# Fitting a minibinder to a phage gp6-like head-tail connector protein

The site on this phage gp6-like head-tail connector protein posed a problem of mixed chemistry. Aromatic and aliphatic side chains lay among arginines, acids and loop backbone, so a binder had to cover nonpolar surface without stranding polar groups. All structures and binding outcomes described here were computed, not measured.

Target sequence: MTALLTLEEIKAHLRVDHDADDDMLMDKVRQATAVLLAYIQGSRDKVIREDGELIQGEALTRMKGAAMRLTGMLYRNPDLAEREELLQGELPFSVSVLIYDLRCPTVL

Starting binder sequence: MSEELREKYEKLFKDLKEFMKKNGGPEAFKFRVIDEDFEDFTEEEAEEMRKRLAEIMAQVEAELAQ

Predicted structure:
Amino acid sequence: MTALLTLEEIKAHLRVDHDADDDMLMDKVRQATAVLLAYIQGSRDKVIREDGELIQGEALTRMKGAAMRLTGMLYRNPDLAEREELLQGELPFSVSVLIYDLRCPTVL
Amino acid sequence: MSEELREKYEKLFKDLKEFMKKNGGPEAFKFRVIDEDFEDFTEEEAEEMRKRLAEIMAQVEAELAQ
């Protein structure tokens, strides 16, 4: 599964200093990654190659920041993933402001 | 809210408004304001942010309806 963050990166961001939640954290990272990549639509190609390798640069840096924010929300608020706005492809405001201008329709 | 913080968010809101106008409305931004967005804010800051964002959304919708 594609992940914008390593376990070490997300644990450092959230200041988690134990290992009890490692699997759950990575599940949230993968969930956040999928949501964020879908959100930016055609700009996905600026962030990840077809082989799954991340493309270093400004877009990836911003996407990692968004992933850290969204994963933190999911970790602190377990019911958030089931909310209708996320199921409909909307992002929390504080997440979307980091990456909204990356959105680009794939239809051309 | 500090003057520096206020200036930062006013610039963000201005840029956001222009983005939505140029891209056909709030749908281009595709977001929802939720309580968790303001976990790091005081109650007063959160209320100010909610109010300002609502004003910008209304302005964009009004300008695009013309």

The 66-residue binder met the target mostly through a long loop between its first and second helices. Those helices and the loop surrounded target F93 and reached V97 and Y100, while the loop also paired with the backbone of target L91 and F93. Each trial made replacements in the best design so far, called the incumbent. Replacements always refer to binder residues.

## Trial 1: L16M, F29I and K30P

Relative to the starting design, L16M, F29I and K30P greatly strengthened the predicted association with the target. In the first helix, M16 kept leucine's contacts with target F93 and Y100 and added V97. In the loop, I29 retained only Y100, giving up phenylalanine's contacts with target F93, S96 and V97. P30 took over the backbone hydrogen bond to target Y39 from position 29, rested against that tyrosine, and stayed paired with L91. Flexible methionine may have filled space that phenylalanine vacated, but the contributions could not be separated. This variant became the incumbent.

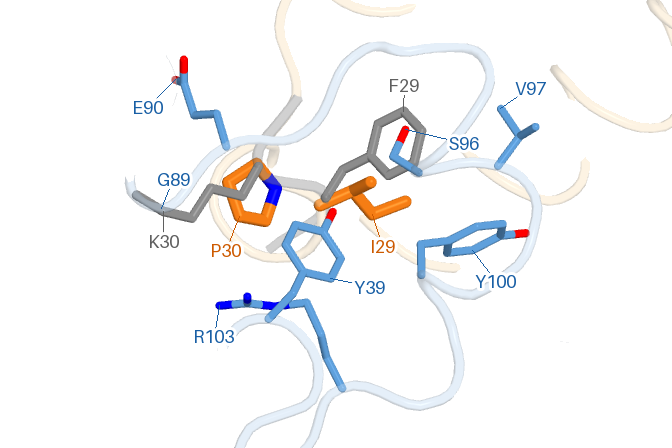
K30P and F29I near target Y39, E90, Y100 and R103, with old side chains in gray, new ones in orange and target residues in blue. In every panel, a dashed line is a polar contact in that particular model; the text goes by what most predictions agree on, which may be fewer bonds.

## Trial 2: I34S

Scoring I34S suggested essentially unchanged binding. Isoleucine in this loop position had leaned on target P92, whereas the small, polar serine only grazed R83. Elsewhere, binder A28 gained a backbone hydrogen bond to target R103, and binder V33 met F93. Either the P92 contact mattered little or these gains offset its loss. The incumbent stayed.

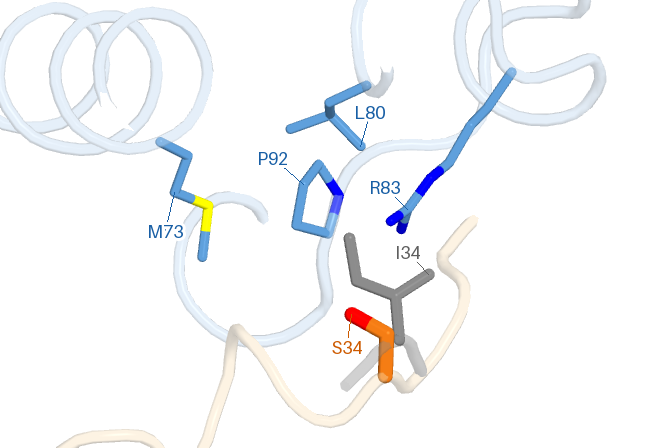
I34S beside target M73, L80, R83 and P92.

## Trial 3: L12F, F31H and E36L

Together, L12F, F31H and E36L were strongly unfavorable for predicted binding. No reliable complex emerged, leaving only the old contacts to interpret. L12 had touched target V97, F31 had lain against F93, and E36 had formed a salt bridge with R83. Crowding, added polarity beside an aromatic ring, or the missing charge could each have been responsible. None was kept.

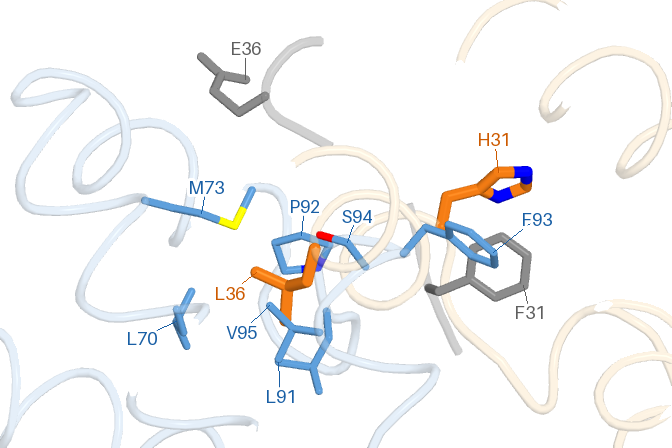
E36L and F31H near target M73, P92 and F93, with the variant laid onto the earlier design's pose.

## Trial 4: P30Y and E36R

Applied to the incumbent, P30Y and E36R were predicted to be highly detrimental to binding, and the binder's placement became uncertain. Tyrosine put a large ring where proline had fitted against target Y39, E90 and R103. Arginine turned the partner of target R83 into a like charge. Either crowding or repulsion was plausible, and the pair was dropped.

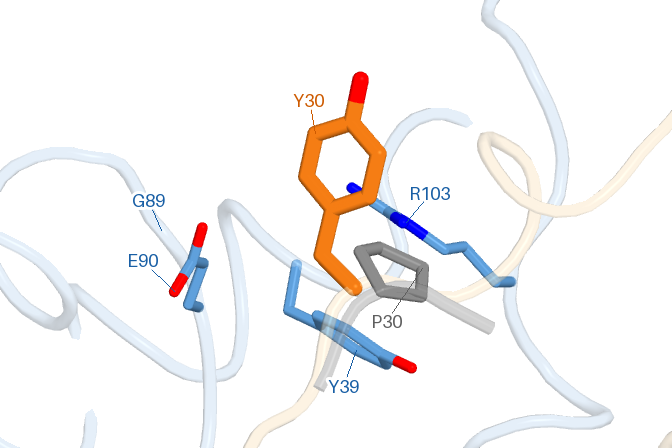
P30Y among target Y39, G89, E90 and R103.

## Trial 5: P30K

Under P30K, the modelled interface became neither stronger nor weaker. The restored lysine lost proline's interactions with target Y39 but kept the contacts with E90 and R103 and the backbone pairing with L91. Proline was therefore dispensable here, which suggested that the gain in trial 1 owed more to L16M, F29I or both. The incumbent retained P30.

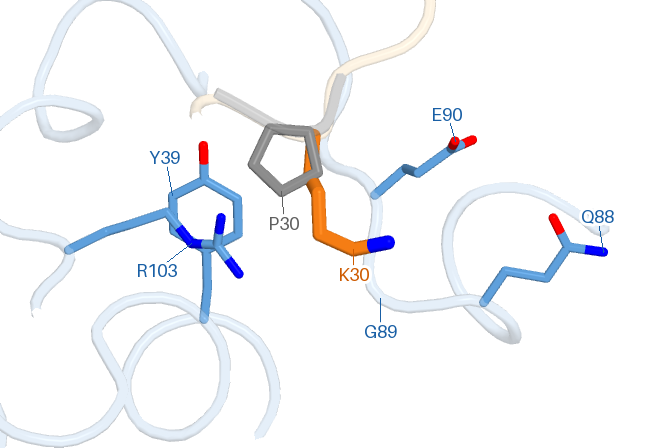
P30K near target Y39, E90 and R103.

## Trial 6: M16N, G25L and R32K

Relative to the incumbent, M16N, G25L and R32K greatly weakened the predicted association. No dependable pose was found. Asparagine put a short, polar group where methionine had spanned target F93, V97 and Y100. Lysine kept the charge that R32 had offered target E90, but with different geometry. G25 had no consistent target contact, although leucine might have restricted the loop's shape. All were discarded.

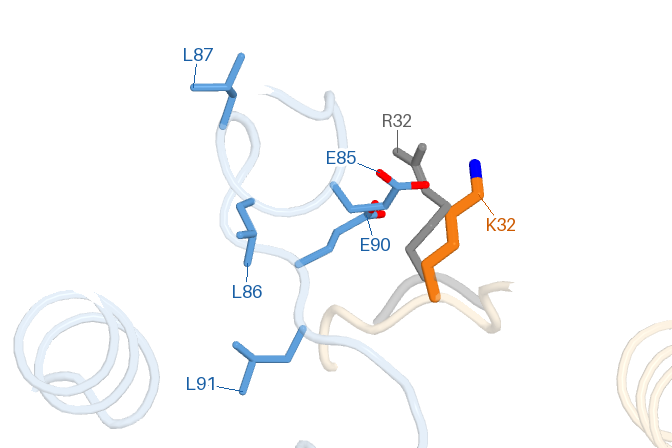
R32K near target E85, L86, E90 and L91.

## Trial 7: L53V

Scoring L53V suggested better binding. This residue in the second helix touched target F93 both before and after shortening. Binder A28 gained its backbone hydrogen bond to target R103, and binder V33 met F93, but the same contacts had appeared in trial 2 without benefit. Valine may have let the binder settle more comfortably around the ring, though the contacts did not explain the gain. V53 entered the incumbent.

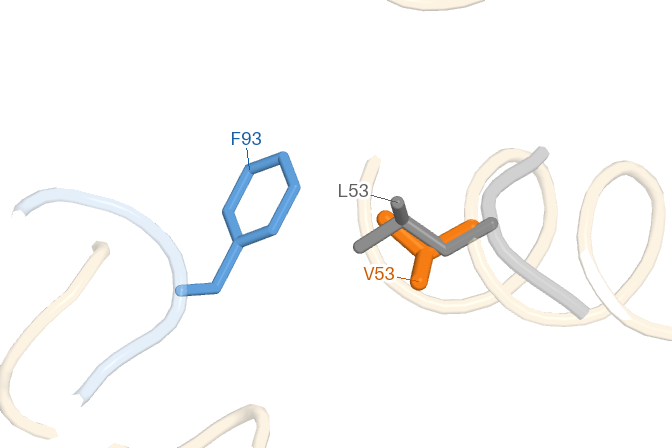
L53V beside target F93.

## Trial 8: P30N, F31S and M49F

The combination of P30N, F31S and M49F was unfavorable for predicted binding. N30 hydrogen-bonded to the backbone of target G89 but lost Y39 and R103. S31 exchanged an aromatic contact with target F93 for a hydrogen bond to S96. In the second helix, F49 lay against F93, which methionine had only brushed. The new interactions apparently failed to repay the lost ones, and the incumbent stood.

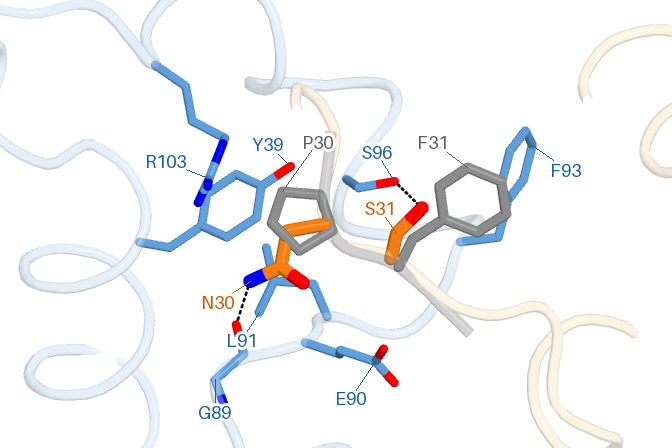
P30N and F31S near target Y39, G89, F93 and S96.

## Trial 9: R32M and E36Q

Applied to the incumbent, R32M and E36Q were predicted to be beneficial for binding. M32 gave up arginine's salt bridge with target E90, kept the E85 contact and the backbone pairing with L91 and F93, and settled against L86, L91 and P92. Q36 lost the salt bridge with target R83 but lay against M73, hydrogen-bonding to its backbone and to N77.

Exposed salt bridges often contribute little, because water competes for the charges. Nonpolar burial and neutral hydrogen bonds may thus have been the better bargain, although neither replacement was tested alone. Both were carried forward.

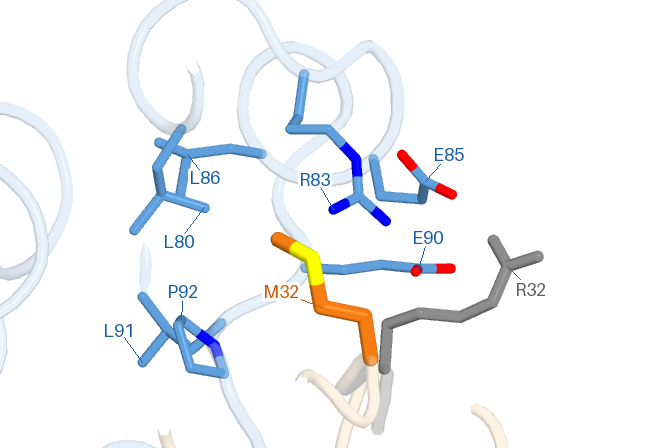
R32M near target E85, L86, E90, L91 and P92.

## Trial 10: F19H, I29L and E39K

Under F19H, I29L and E39K, the modelled interface became much weaker. H19, in the first helix, kept phenylalanine's contacts with target Y100 and D101 and added a hydrogen bond to the Y100 backbone. L29 touched Y100 as isoleucine had. K39, however, lost the salt bridge with target R76 and found no lasting partner. Charge reversal was the most visible suspect, but it was not isolated. The incumbent stayed.

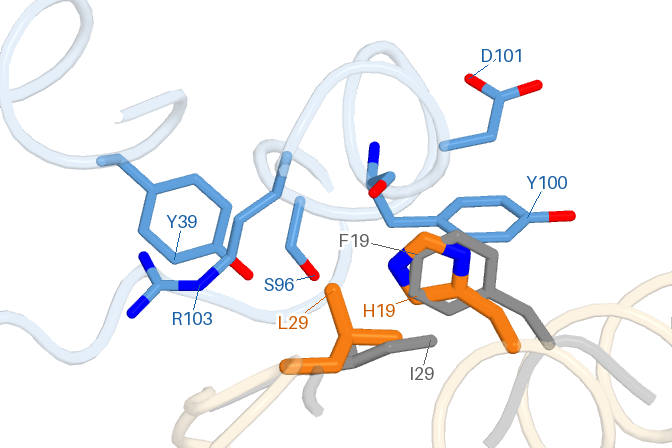
F19H and I29L near target Y100, D101 and R103.

## Trial 11: A28G, F31R and Q36E

Relative to the incumbent, A28G, F31R and Q36E sharply weakened the predicted association, leaving no trustworthy pose. Glycine could have loosened the backbone that bonded to target R103. Arginine substituted a charge for the ring beside target F93, and glutamate removed the amide donor that had faced M73 and N77. Since earlier incumbents had tolerated E36, the other replacements seemed likelier causes. None was adopted.

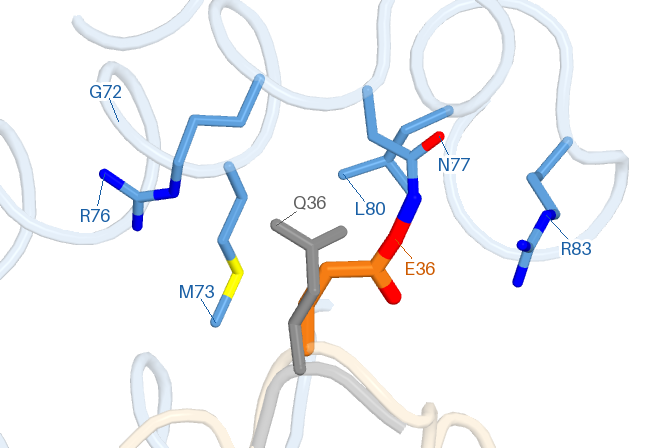
Q36E near target M73, R76, N77 and R83.

## Trial 12: D15M, M32N and E39K

Scoring D15M, M32N and E39K suggested far poorer binding, with no credible arrangement of the complex. D15, in the first helix, had scarcely reached target Y100. Asparagine was a short, polar substitute for the methionine against target L86, L91 and P92, and K39 again replaced the acidic partner of R76. The recurrence of E39K deepened suspicion without proving it. The variant was set aside.

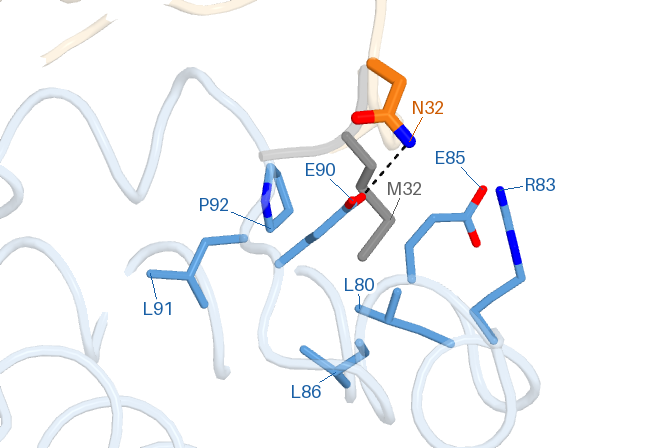
M32N near target E85, L86, L91 and P92.

## Trial 13: D37L

D37L alone was strongly unfavorable for predicted binding, and the binder could not be placed with confidence. In the incumbent's loop, D37 had nestled against target P92, F93 and S94, hydrogen-bonding to the backbone of F93 and S94 and to the S94 side chain. Such an arrangement is typical of a carboxylate capping the start of a helix. Leucine has a similar branched shape but cannot accept those bonds, which probably explained the loss. D37 was retained.

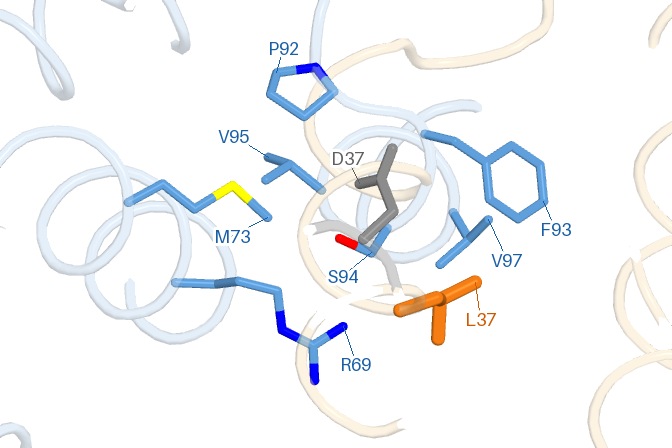
D37L near target P92, F93 and S94, with the variant laid onto the earlier design's pose.

## Trial 14: D37K

Applied to the incumbent, D37K was predicted to be highly detrimental to binding. Again no reliable pose emerged. Lysine is polar, but its long side chain ends in a positive donor, unsuited to the backbone amides of target F93 and S94. Together with D37L, this implied a need for a compact hydrogen-bond acceptor. The incumbent kept its aspartate.

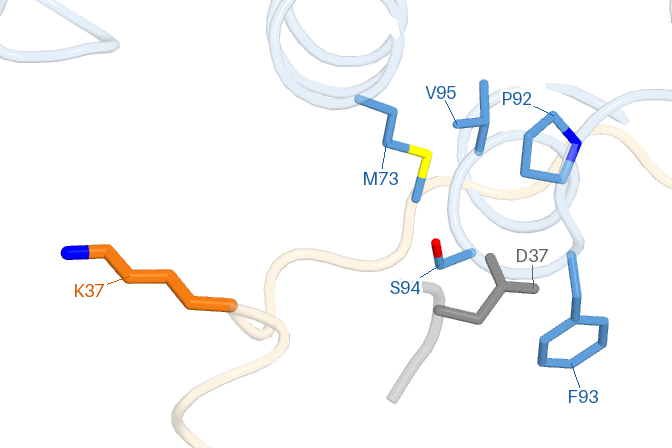
D37K near target P92, F93 and S94, with the variant laid onto the earlier design's pose.

## Trial 15: F13H

Under F13H, the predicted interface became much weaker and its geometry uncertain. F13, in the first helix, had rested against target F93. Histidine is also aromatic, but it is smaller and costlier to remove from water. It may have disturbed the nonpolar enclosure of F93, the binder's own core, or both. F13 stayed.

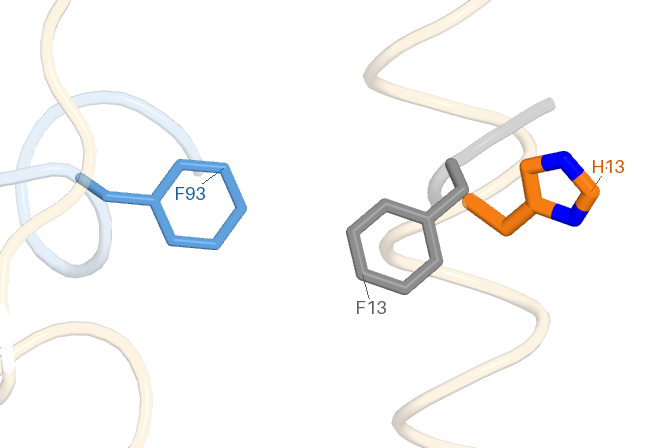
F13H beside target F93, with the variant laid onto the earlier design's pose.

## Trial 16: I34L

Relative to the incumbent, I34L left the predicted association about the same. Isoleucine by then touched target M73, L80 and P92, and leucine kept all but M73. Nearby, binder Q36 shifted its nonpolar contact from target M73 to N77. As with I34S, this position appeared forgiving. The incumbent was unchanged.

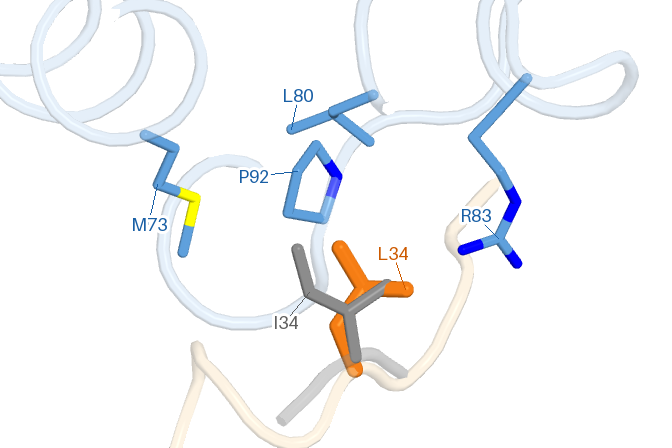
I34L beside target M73, L80, R83 and P92.

## The final design

The best design came from trial 9 and carried L16M, F29I, K30P, R32M, E36Q and L53V. Its interface was modelled with confidence, and its predicted binding was far better than that of the starting design.

Final binder sequence: MSEELREKYEKLFKDMKEFMKKNGGPEAIPFMVIDQDFEDFTEEEAEEMRKRVAEIMAQVEAELAQ

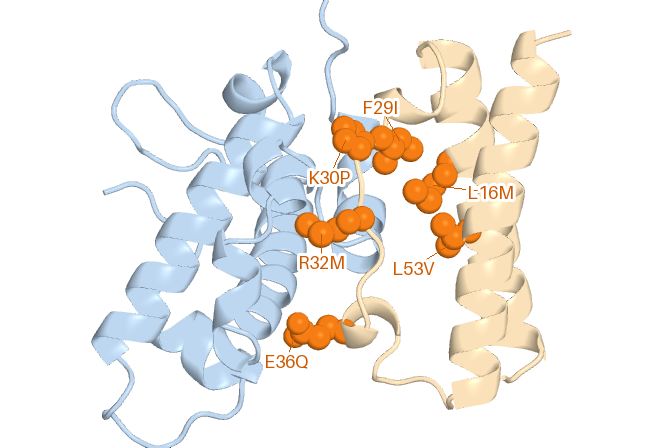
The whole final complex, with the target in pale blue, the binder in pale orange and side chains that differ from the start as orange spheres.

## What this target wants from a binder

The predictions favored a nonpolar enclosure for target F93, supplied by binder F13, M16, F31, F38 and V53, with L12, M16, F19 and I29 covering V97 and Y100. They also favored aspartate at binder position 37, bonded to target F93 and S94, and loop backbone at positions 30 and 32 paired with the target's L91–F93 stretch. Single replacements supported F13, D37 and V53 most directly.

On evidence from combined replacements, the predictions preferred methionine at binder position 32 against target L86, L91 and P92, glutamine at 36 beside M73 and N77, and an acid at 39 facing R76. Position 30 accepted proline or lysine, and position 34 tolerated serine, isoleucine or leucine.

The clearest changes to avoid were leucine or lysine at 37 and histidine at 13. Less certainly, the predictions disfavored polar side chains at 16 and 31, asparagine at 32, and positive charges at 36 or 39, opposite the target's arginines.